Mutational analysis of a minibinder against a Maleae plant mobile domain protein

The binder covered a largely helical surface of an aminotransferase-like plant mobile domain-containing protein from Maleae, where aliphatic and aromatic side chains lie among polar and charged ones.

The target sequence, which may represent one domain of the protein, was: MRNKFTHDVRVLVRDKCSANWESWRIVPEEIKTHLVDEFEPDWDIDQSDPNLMKCIDNIFKSSFRKWKFDVQCEAELNRIPKPPAVE

The starting design, a 91-residue minibinder, was: DDDDDDDDFNELLSIARGISNLKIRKIIVKSLIMMTKEKADMKIIRVRRSRLSRRRKRRRIRRIRRKRRRRVRKLIRYLLEVIRQLRLLAR

The two are predicted to dock like this:
Amino acid sequence: MRNKFTHDVRVLVRDKCSANWESWRIVPEEIKTHLVDEFEPDWDIDQSDPNLMKCIDNIFKSSFRKWKFDVQCEAELNRIPKPPAVE
Amino acid sequence: DDDDDDDDFNELLSIARGISNLKIRKIIVKSLIMMTKEKADMKIIRVRRSRLSRRRKRRRIRRIRRKRRRRVRKLIRYLLEVIRQLRLLAR
Repeated sequence: MRNKFTHDVRVLVRDKCSANWESWRIVPEEIKTHLVDEFEPDWDIDQSDPNLMKCIDNIFKSSFRKWKFDVQCEAELNRIPKPPAVE
Repeated sequence: DDDDDDDDFNELLSIARGISNLKIRKIIVKSLIMMTKEKADMKIIRVRRSRLSRRRKRRRIRRIRRKRRRRVRKLIRYLLEVIRQLRLLAR
């Protein structure tokens, strides 16, 4: 893996977030806190550093958007039957 | 996007340079760069899908108009048959 940090963020978002949440703003603050708390032991996150916390929030937000985008793409593929690959 | 208040990438990089832990700062900067590339890729895919959706919408509208014309033609044929049968009863 080229970036373990980003991979770990994506795994946490996939495992802890609901696709029913329409935006990152709607995600409960308890979930956002839980994501950071699960992440902290592996990465030595200083939650008192406001610059770090701003960046981490944006990285989780971006990962959440990417995950939702991927879920939507999979749903679209499942609704449209693919023709046989023989053409 | 649901959150169109995107922080400017240059602003986020400036904030990241304020991170005191050099190891963590490097990781965060790399992650921000990767996320920007992913955002650009998603934008391209969304534009492509929007074009396909417009083509499907046009096909659906054509299909609805075709069905409507068929119904009108069937109704006209039915009315002509009723008129024909009424002429036969008027003998």

All structures and binding effects described here were computed, and none was measured. In the starting model, binder helix 1 and the following loop lay against target Asn51, Leu52, Lys54 and Asn58. Helix 2 ran from a hydrophobic patch around target Phe5, Trp43, Leu52 and Ile59 out to target Phe69 and Glu76. Each mutant was made from, and compared with, the best design so far, termed the incumbent. All mutations were in the binder.

The series began with Asp6→Asn/Ile19→Arg/Arg49→Phe. Asp6 in helix 1 had formed a salt bridge with target Arg65, and Ile19 in the loop had rested on target Asn51 and Leu52. Arg49 in helix 2 had lain against target Phe69 and paired with target Glu76. The mutant ranked far lower than the starting design and was dropped. No reliable complex could be modelled. Removing salt bridges and putting a charge against a leucine could each have been costly, but their effects could not be separated.

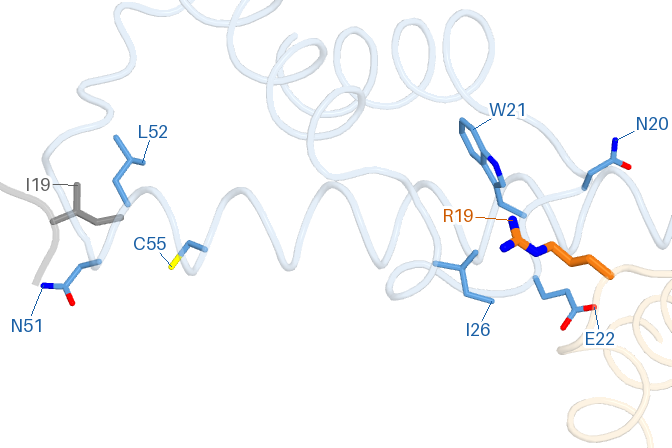
Ile19→Arg is overlaid on the earlier pose, with the old side chain in gray, the new one in orange and target residues, including Asn51, Leu52 and Cys55, in blue. Dashes in these pictures mark polar contacts in a single prediction; the description keeps to bonds found in a majority of the models.

Ile19→Tyr changed only the loop residue that rested on target Asn51 and Leu52. It was predicted to weaken binding greatly, and the starting design remained the incumbent. Again the binder could not be placed with confidence. Tyrosine and arginine are both larger and more polar than isoleucine, which suggests that this site suits a compact aliphatic side chain.

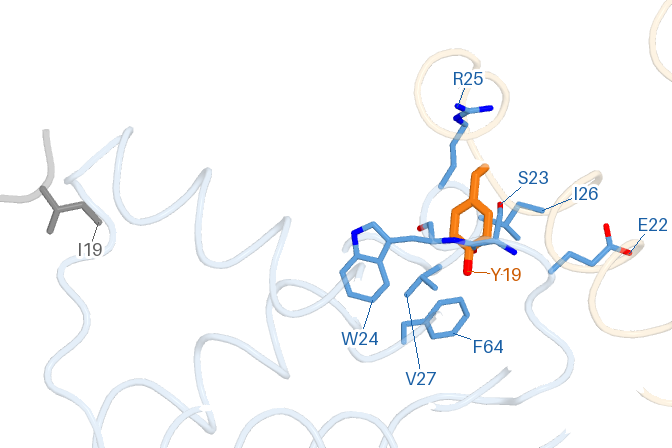
Ile19→Tyr is overlaid on the earlier pose, with target residues including Trp24, Arg25 and Phe64.

Ile15→Ala/Ile24→Met/Met34→Glu altered both interface helices. Ile15 in helix 1 had touched target Asn51 and Lys54, while in helix 2 Ile24 had touched target Leu52 and Met34 target Thr6. This mutant ranked higher and became the incumbent. Ala15 still met target Asn51, and Met24 reached target Trp43 and Ile45 as well as Leu52. Glu34 lay against target Arg2 and formed hydrogen bonds with target Thr6 and the backbone of target Asn3. A flexible methionine may have covered the hydrophobic patch better, and a carboxylate may have suited its polar edge, although no mutation was tested alone.

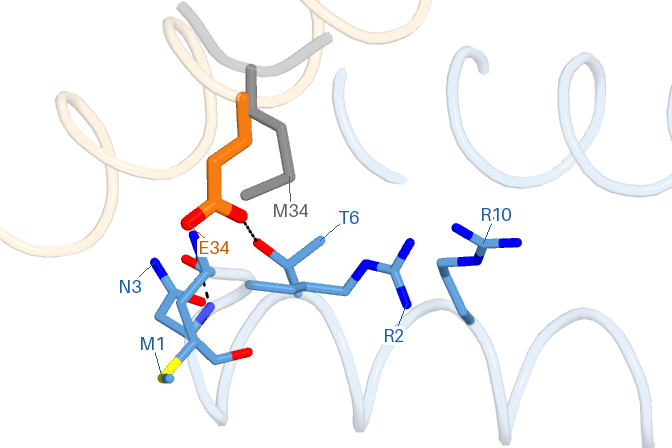
Met34→Glu is shown with target Arg2, Asn3, Thr6 and Arg10.

Ser20→Asn/Met42→Tyr/Arg49→Asn followed. Ser20 in the loop had only grazed target Asp49, and Met42 in helix 2 had lain across target Lys66 and Phe69. Arg49 had touched target Cys73 and paired with target Glu76. Predicted binding weakened, so the incumbent stood. The binder shifted, and although the Asn20 backbone bonded to target Asp49, Tyr42 retained only target Phe69 and Asn49 had no stable partner. Binder Met24 also lost target Trp43, and Glu34 its bond to target Asn3. The missing salt bridge and poorer packing toward the end of helix 2 are plausible causes.

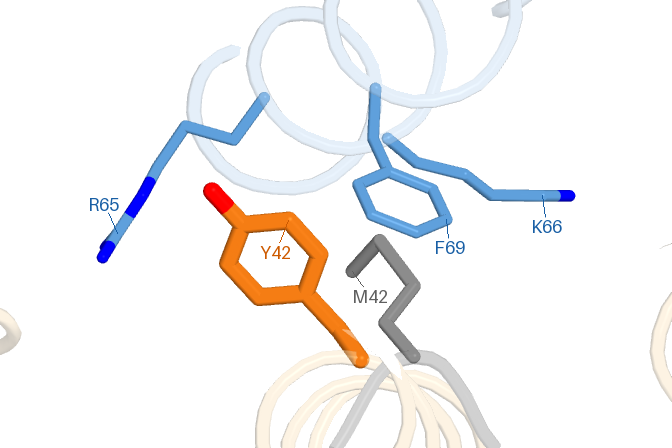
Met42→Tyr is shown with target Arg65, Lys66 and Phe69.

Ser31→Ala/Met35→Asn fell in the middle of helix 2. Ser31 had formed hydrogen bonds with target Asn3 and Thr6 and touched target Ile59, and Met35 had contacted target Ile59 and Ser62. The ranking was essentially unchanged, and the pair was not retained. Ala31 kept only target Ile59 and Asn35 only target Ser62, while binder Glu34 lost its contacts with target Arg2 and Asn3. Either the lost interactions contributed little or opposing effects cancelled.

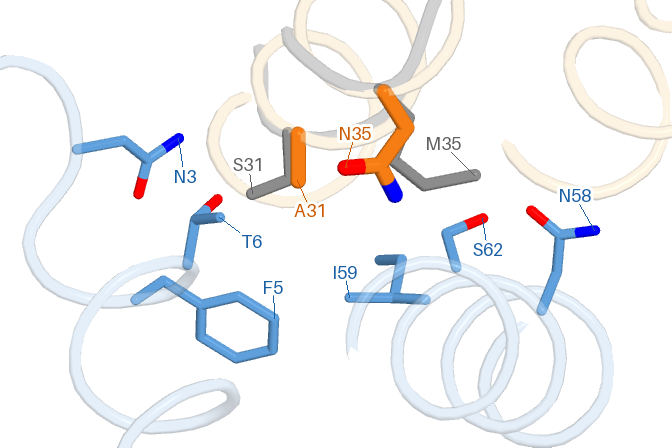
Ser31→Ala/Met35→Asn is shown with target Asn3, Thr6, Ile59 and Ser62.

Lys57→Tyr replaced a helix 3 residue that had no persistent contact with the target. The mutant ranked far lower and was discarded. It gave no dependable binding geometry, and the interface contacts did not explain why.

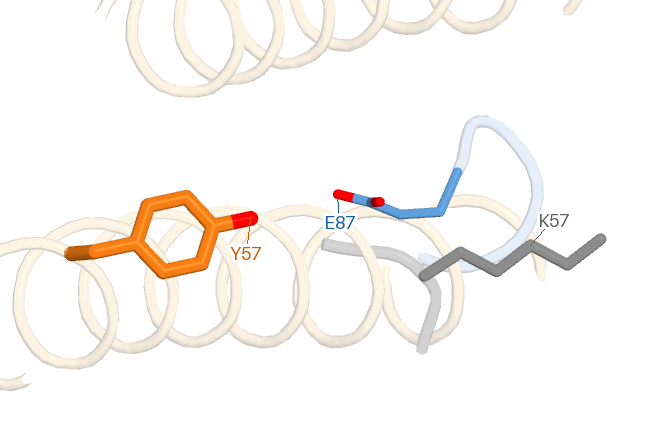
Lys57→Tyr is overlaid on the earlier pose, with target Glu87.

Glu38→Pro replaced a helix 2 residue that had formed salt bridges with target Arg2 and Arg10 and leaned on target Lys66. A large weakening of binding was predicted, and the incumbent was kept. No credible complex emerged. Proline lacks both the negative charge and the backbone amide hydrogen that a helix needs, so it probably removed the salt bridges and distorted the main binding helix as well.

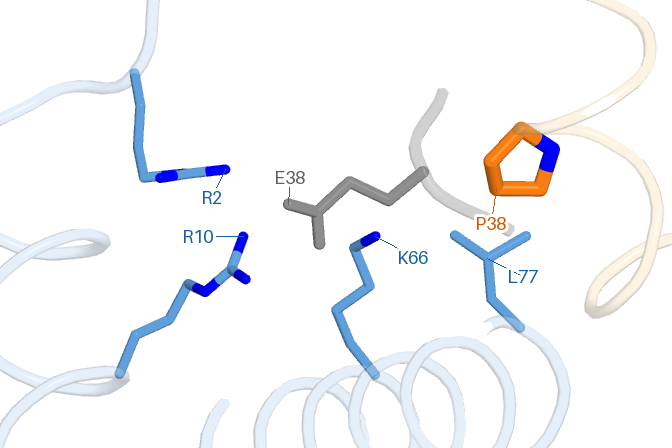
Glu38→Pro is overlaid on the earlier pose, with target Arg2, Arg10 and Lys66.

Ser20→Lys altered the loop residue that grazed target Asp49. It ranked about level with the incumbent and was not carried forward. Lys20 bonded to target Asp49 through its backbone, and binder Met24 lost contact with target Trp43. The new charge formed no salt bridge, which may be why it added nothing.

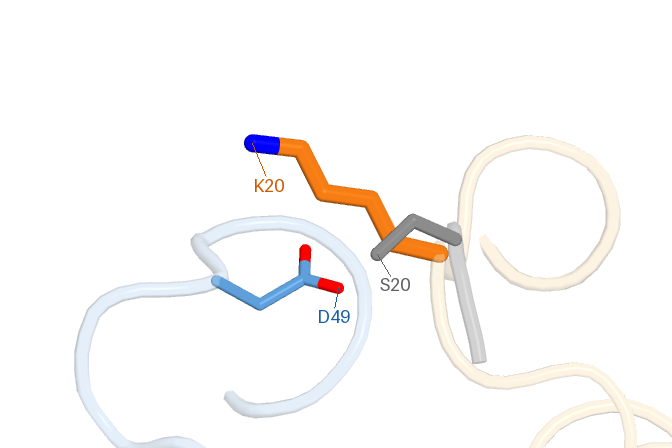
Ser20→Lys is shown with target Asp49.

In Asp1→Ser/Met35→Thr, the terminal Asp1 had no stable target partner, whereas Met35 had contacted target Ile59 and Ser62. The pair was predicted to strengthen binding and gave the new incumbent. Ser1 remained free of the target, and Thr35 touched only target Ser62. Binder Glu34 gained packing against target Asn3, while Met24 lost target Trp43. A small polar residue may fit well opposite a serine, but the contacts did not clearly account for the gain or assign it to either mutation.

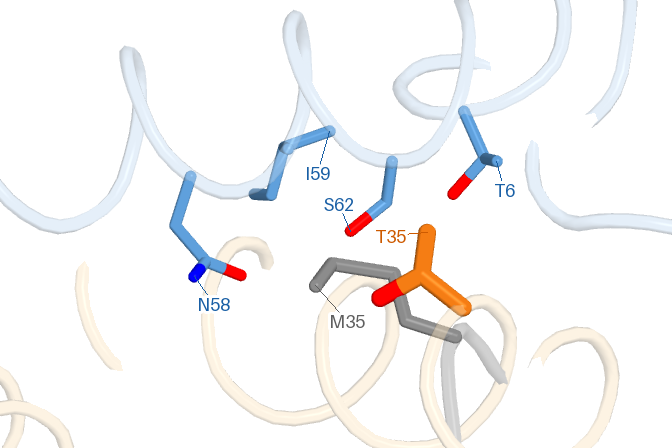
Met35→Thr is shown with target Thr6, Asn58, Ile59 and Ser62.

Ala15→Thr enlarged a helix 1 residue that now touched target Asn51 and Lys54. Predicted binding hardly changed, and alanine stayed. Thr15 kept those contacts and added target Cys55, and binder Asp3 gained a salt bridge with target Arg65. The site apparently had room for a small branched side chain without benefiting from it.

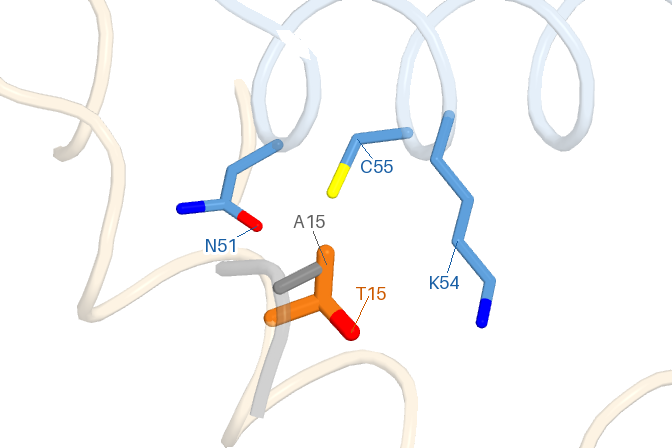
Ala15→Thr is shown with target Asn51, Lys54 and Cys55.

Ser31→Ala was next made alone, removing the hydroxyl from a residue that bonded to target Asn3 and Thr6 and touched target Ile59. The mutant ranked higher and replaced the incumbent. Ala31 still met target Ile59, binder Glu34 moved its packing from target Asn3 to Thr6, and binder Lys39 no longer sat near the like charge of target Arg65. Alanine favors helices and is cheaper to bury than serine, which may have outweighed the lost hydrogen bonds. The same mutation had brought no gain alongside Met35→Asn, so its benefit may depend on the surrounding sequence.

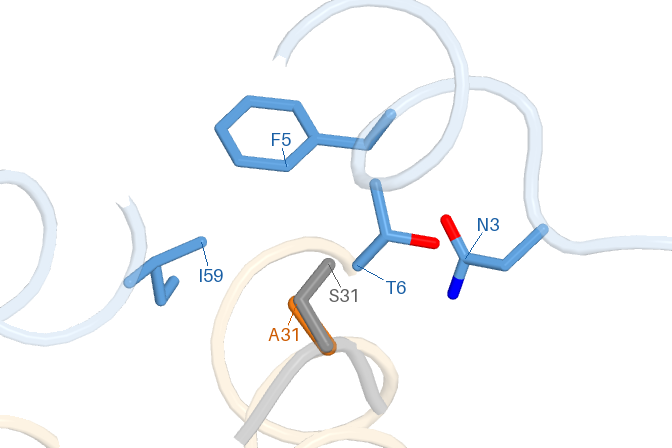
Ser31→Ala is shown with target Asn3, Phe5, Thr6 and Ile59.

Arg51→Gly removed a side chain from the loop after helix 2, where it had made no lasting target contact. The ranking stayed about the same, and the mutation was not kept. Gly51 was likewise unengaged, consistent with a position that contributes little to the interface.

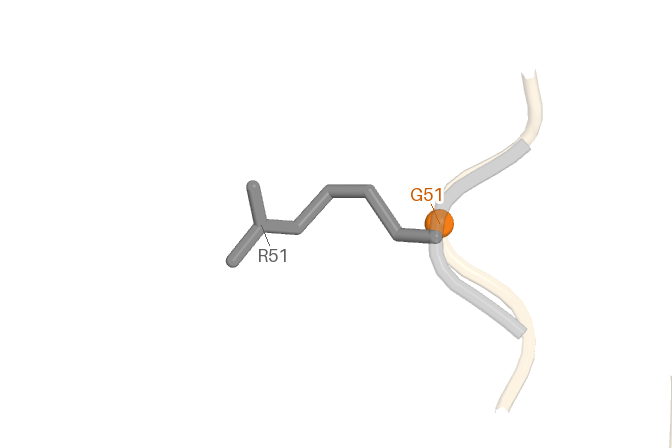
Arg51→Gly is shown with no target residue near enough to draw.

Leu13→Met changed a helix 1 residue that also lacked a stable target partner. This mutant ranked lower and was set aside. Met13 did not engage the target either, but its neighbors loosened: binder Glu11 lost its salt bridge to target Lys54, Ala15 its packing on that lysine, and Leu12 its contact with target Cys55. Binder Leu32 now touched that cysteine, and Lys39 again approached target Arg65. Leu13 may therefore help position helix 1 indirectly.

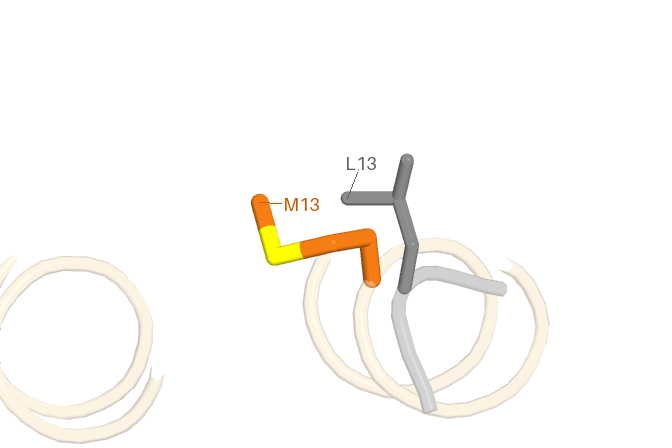
Leu13→Met is shown with no target residue within drawing range.

Met24→Glu/Glu38→Gln/Arg46→Lys spanned helix 2. Met24 had rested on target Ile45 and Leu52, Glu38 had paired with target Arg10 and touched target Lys66, and Arg46 had lain against target Phe69. The combination was predicted to weaken binding sharply and was rejected. The model offered no trustworthy placement of the binder. A carboxylate in the hydrophobic patch and loss of the charge facing target Arg10 were both likely liabilities, though none of the mutations was isolated.

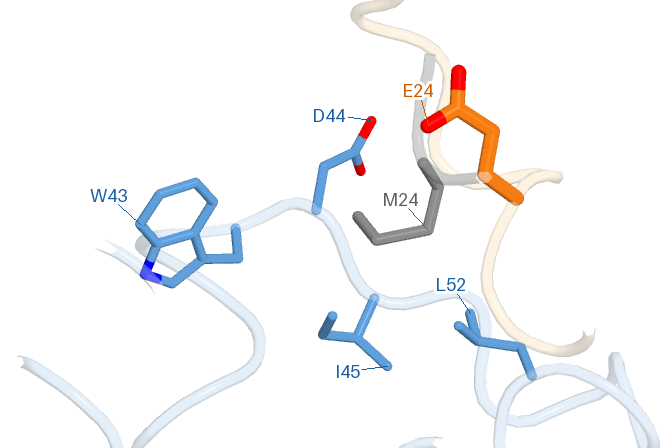
Met24→Glu is overlaid on the earlier pose, with target Trp43, Asp44, Ile45 and Leu52.

Lys30→Glu/Arg56→Glu reversed two charges. Lys30 in helix 2 had only brushed target Asn3, and Arg56 in helix 3 had no regular target contact. The mutant ranked on a par with the incumbent, which was retained. Glu30 still brushed target Asn3 and Glu56 remained unengaged, so neither new charge found a firm partner.

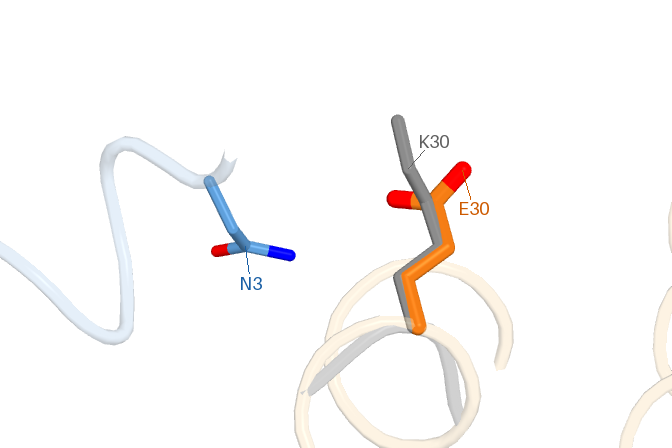
Lys30→Glu, from the double mutant, is shown with target Asn3.

Ala15→Thr/Leu32→His/Arg49→Tyr came next. Ala15 had touched target Asn51 and Lys54, Leu32 in helix 2 had rested on target Ile59, and Arg49 had paired with target Glu76. The mutant ranked far lower and was not adopted. Its contacts could not be modelled reliably. Because Ala15→Thr alone had been tolerated in an earlier incumbent, the likelier causes were a polar histidine against target Ile59, loss of the salt bridge, or both.

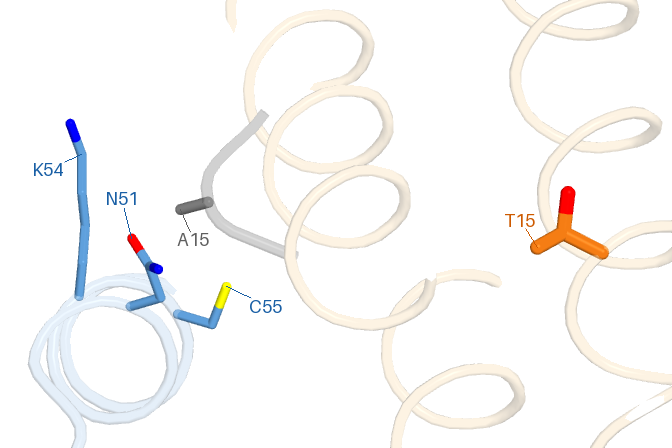
Ala15→Thr is overlaid on the earlier pose, with target Asn51, Lys54 and Cys55.

Lys30→Glu was then made alone, at the position that brushed target Asn3. It was predicted to weaken binding, and lysine was kept. The marginal contact persisted, but binder Leu12 lost target Cys55, Ala15 lost target Lys54, and Ser20 lost a hydrogen bond to target Asp49. Binder Asp7 gained a hydrogen bond to target Asn58, and Lys39 drew near target Arg65. The effect appeared indirect, and the contacts did not explain why it was absent when Arg56→Glu was also present.

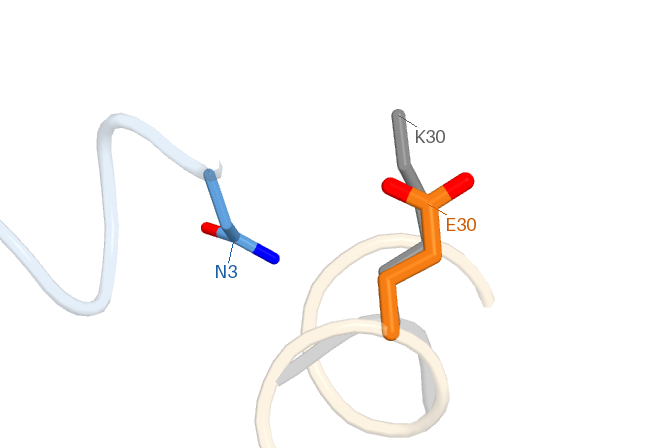
Lys30→Glu, as a single mutation, is shown with target Asn3.

Ser20→Pro replaced a loop residue that by now bonded to target Asp49 through both its backbone and its side chain. Little change in binding was predicted, and the incumbent stood. Pro20 made only glancing contact with target Asp49. Those hydrogen bonds may have been worth little, or a stiffer loop may have offset their loss.

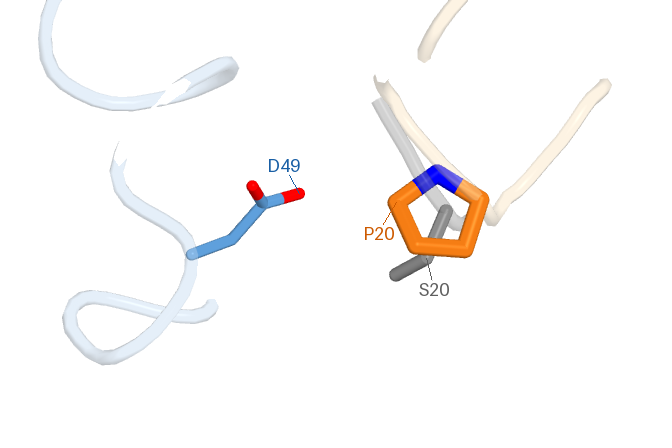
Ser20→Pro is shown with target Asp49.

The best design overall carried Asp1→Ser/Ile15→Ala/Ile24→Met/Ser31→Ala/Met34→Glu/Met35→Thr. It ranked far higher than the starting design, and its interface was predicted with confidence.

Its sequence was: SDDDDDDDFNELLSAARGISNLKMRKIIVKALIETTKEKADMKIIRVRRSRLSRRRKRRRIRRIRRKRRRRVRKLIRYLLEVIRQLRLLAR

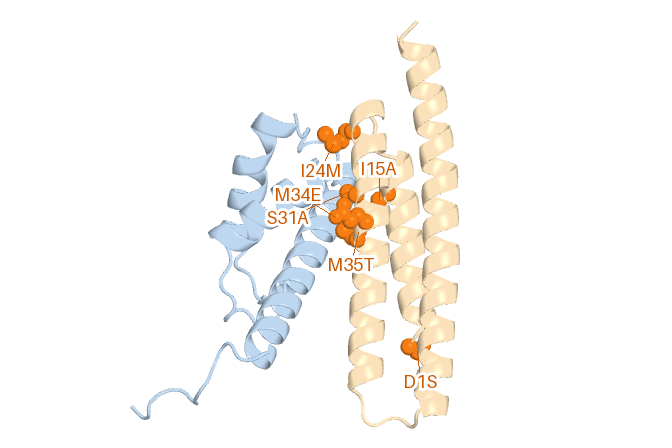
The final complex is shown with the target in pale blue, the binder in pale orange and the side chains that differ from the start as orange spheres.

Taken together, the predictions favored a nonpolar binder face over target Phe5, Trp43, Ile45, Leu52, Cys55 and Ile59. Binder Ile19, Met24, Ile27, Ile28, Ala31 and Leu32 supplied it, with single mutants supporting isoleucine over tyrosine at position 19 and alanine over serine at 31. Complementary charges bordered this face: binder Glu11 met target Lys54, Glu34 and Glu38 met target Arg10, and Arg49 met target Glu76. Binder Met42, Ile45 and Arg46 laid aliphatic surface against target Phe69, and Leu12 against target Cys55 and Asn58. Small residues sufficed at binder positions 15 and 35, and position 20 tolerated both lysine and proline.

The predictions disfavored large polar residues at binder position 19 and proline at 38 within helix 2. Combinations that put a charged or polar residue at 24 or 32, neutralized Glu38 or replaced Arg49 also ranked lower, although those effects were not isolated. They further favored retaining binder Leu13, Lys30 and Lys57, where single mutations weakened predicted binding despite little or no direct contact with the target.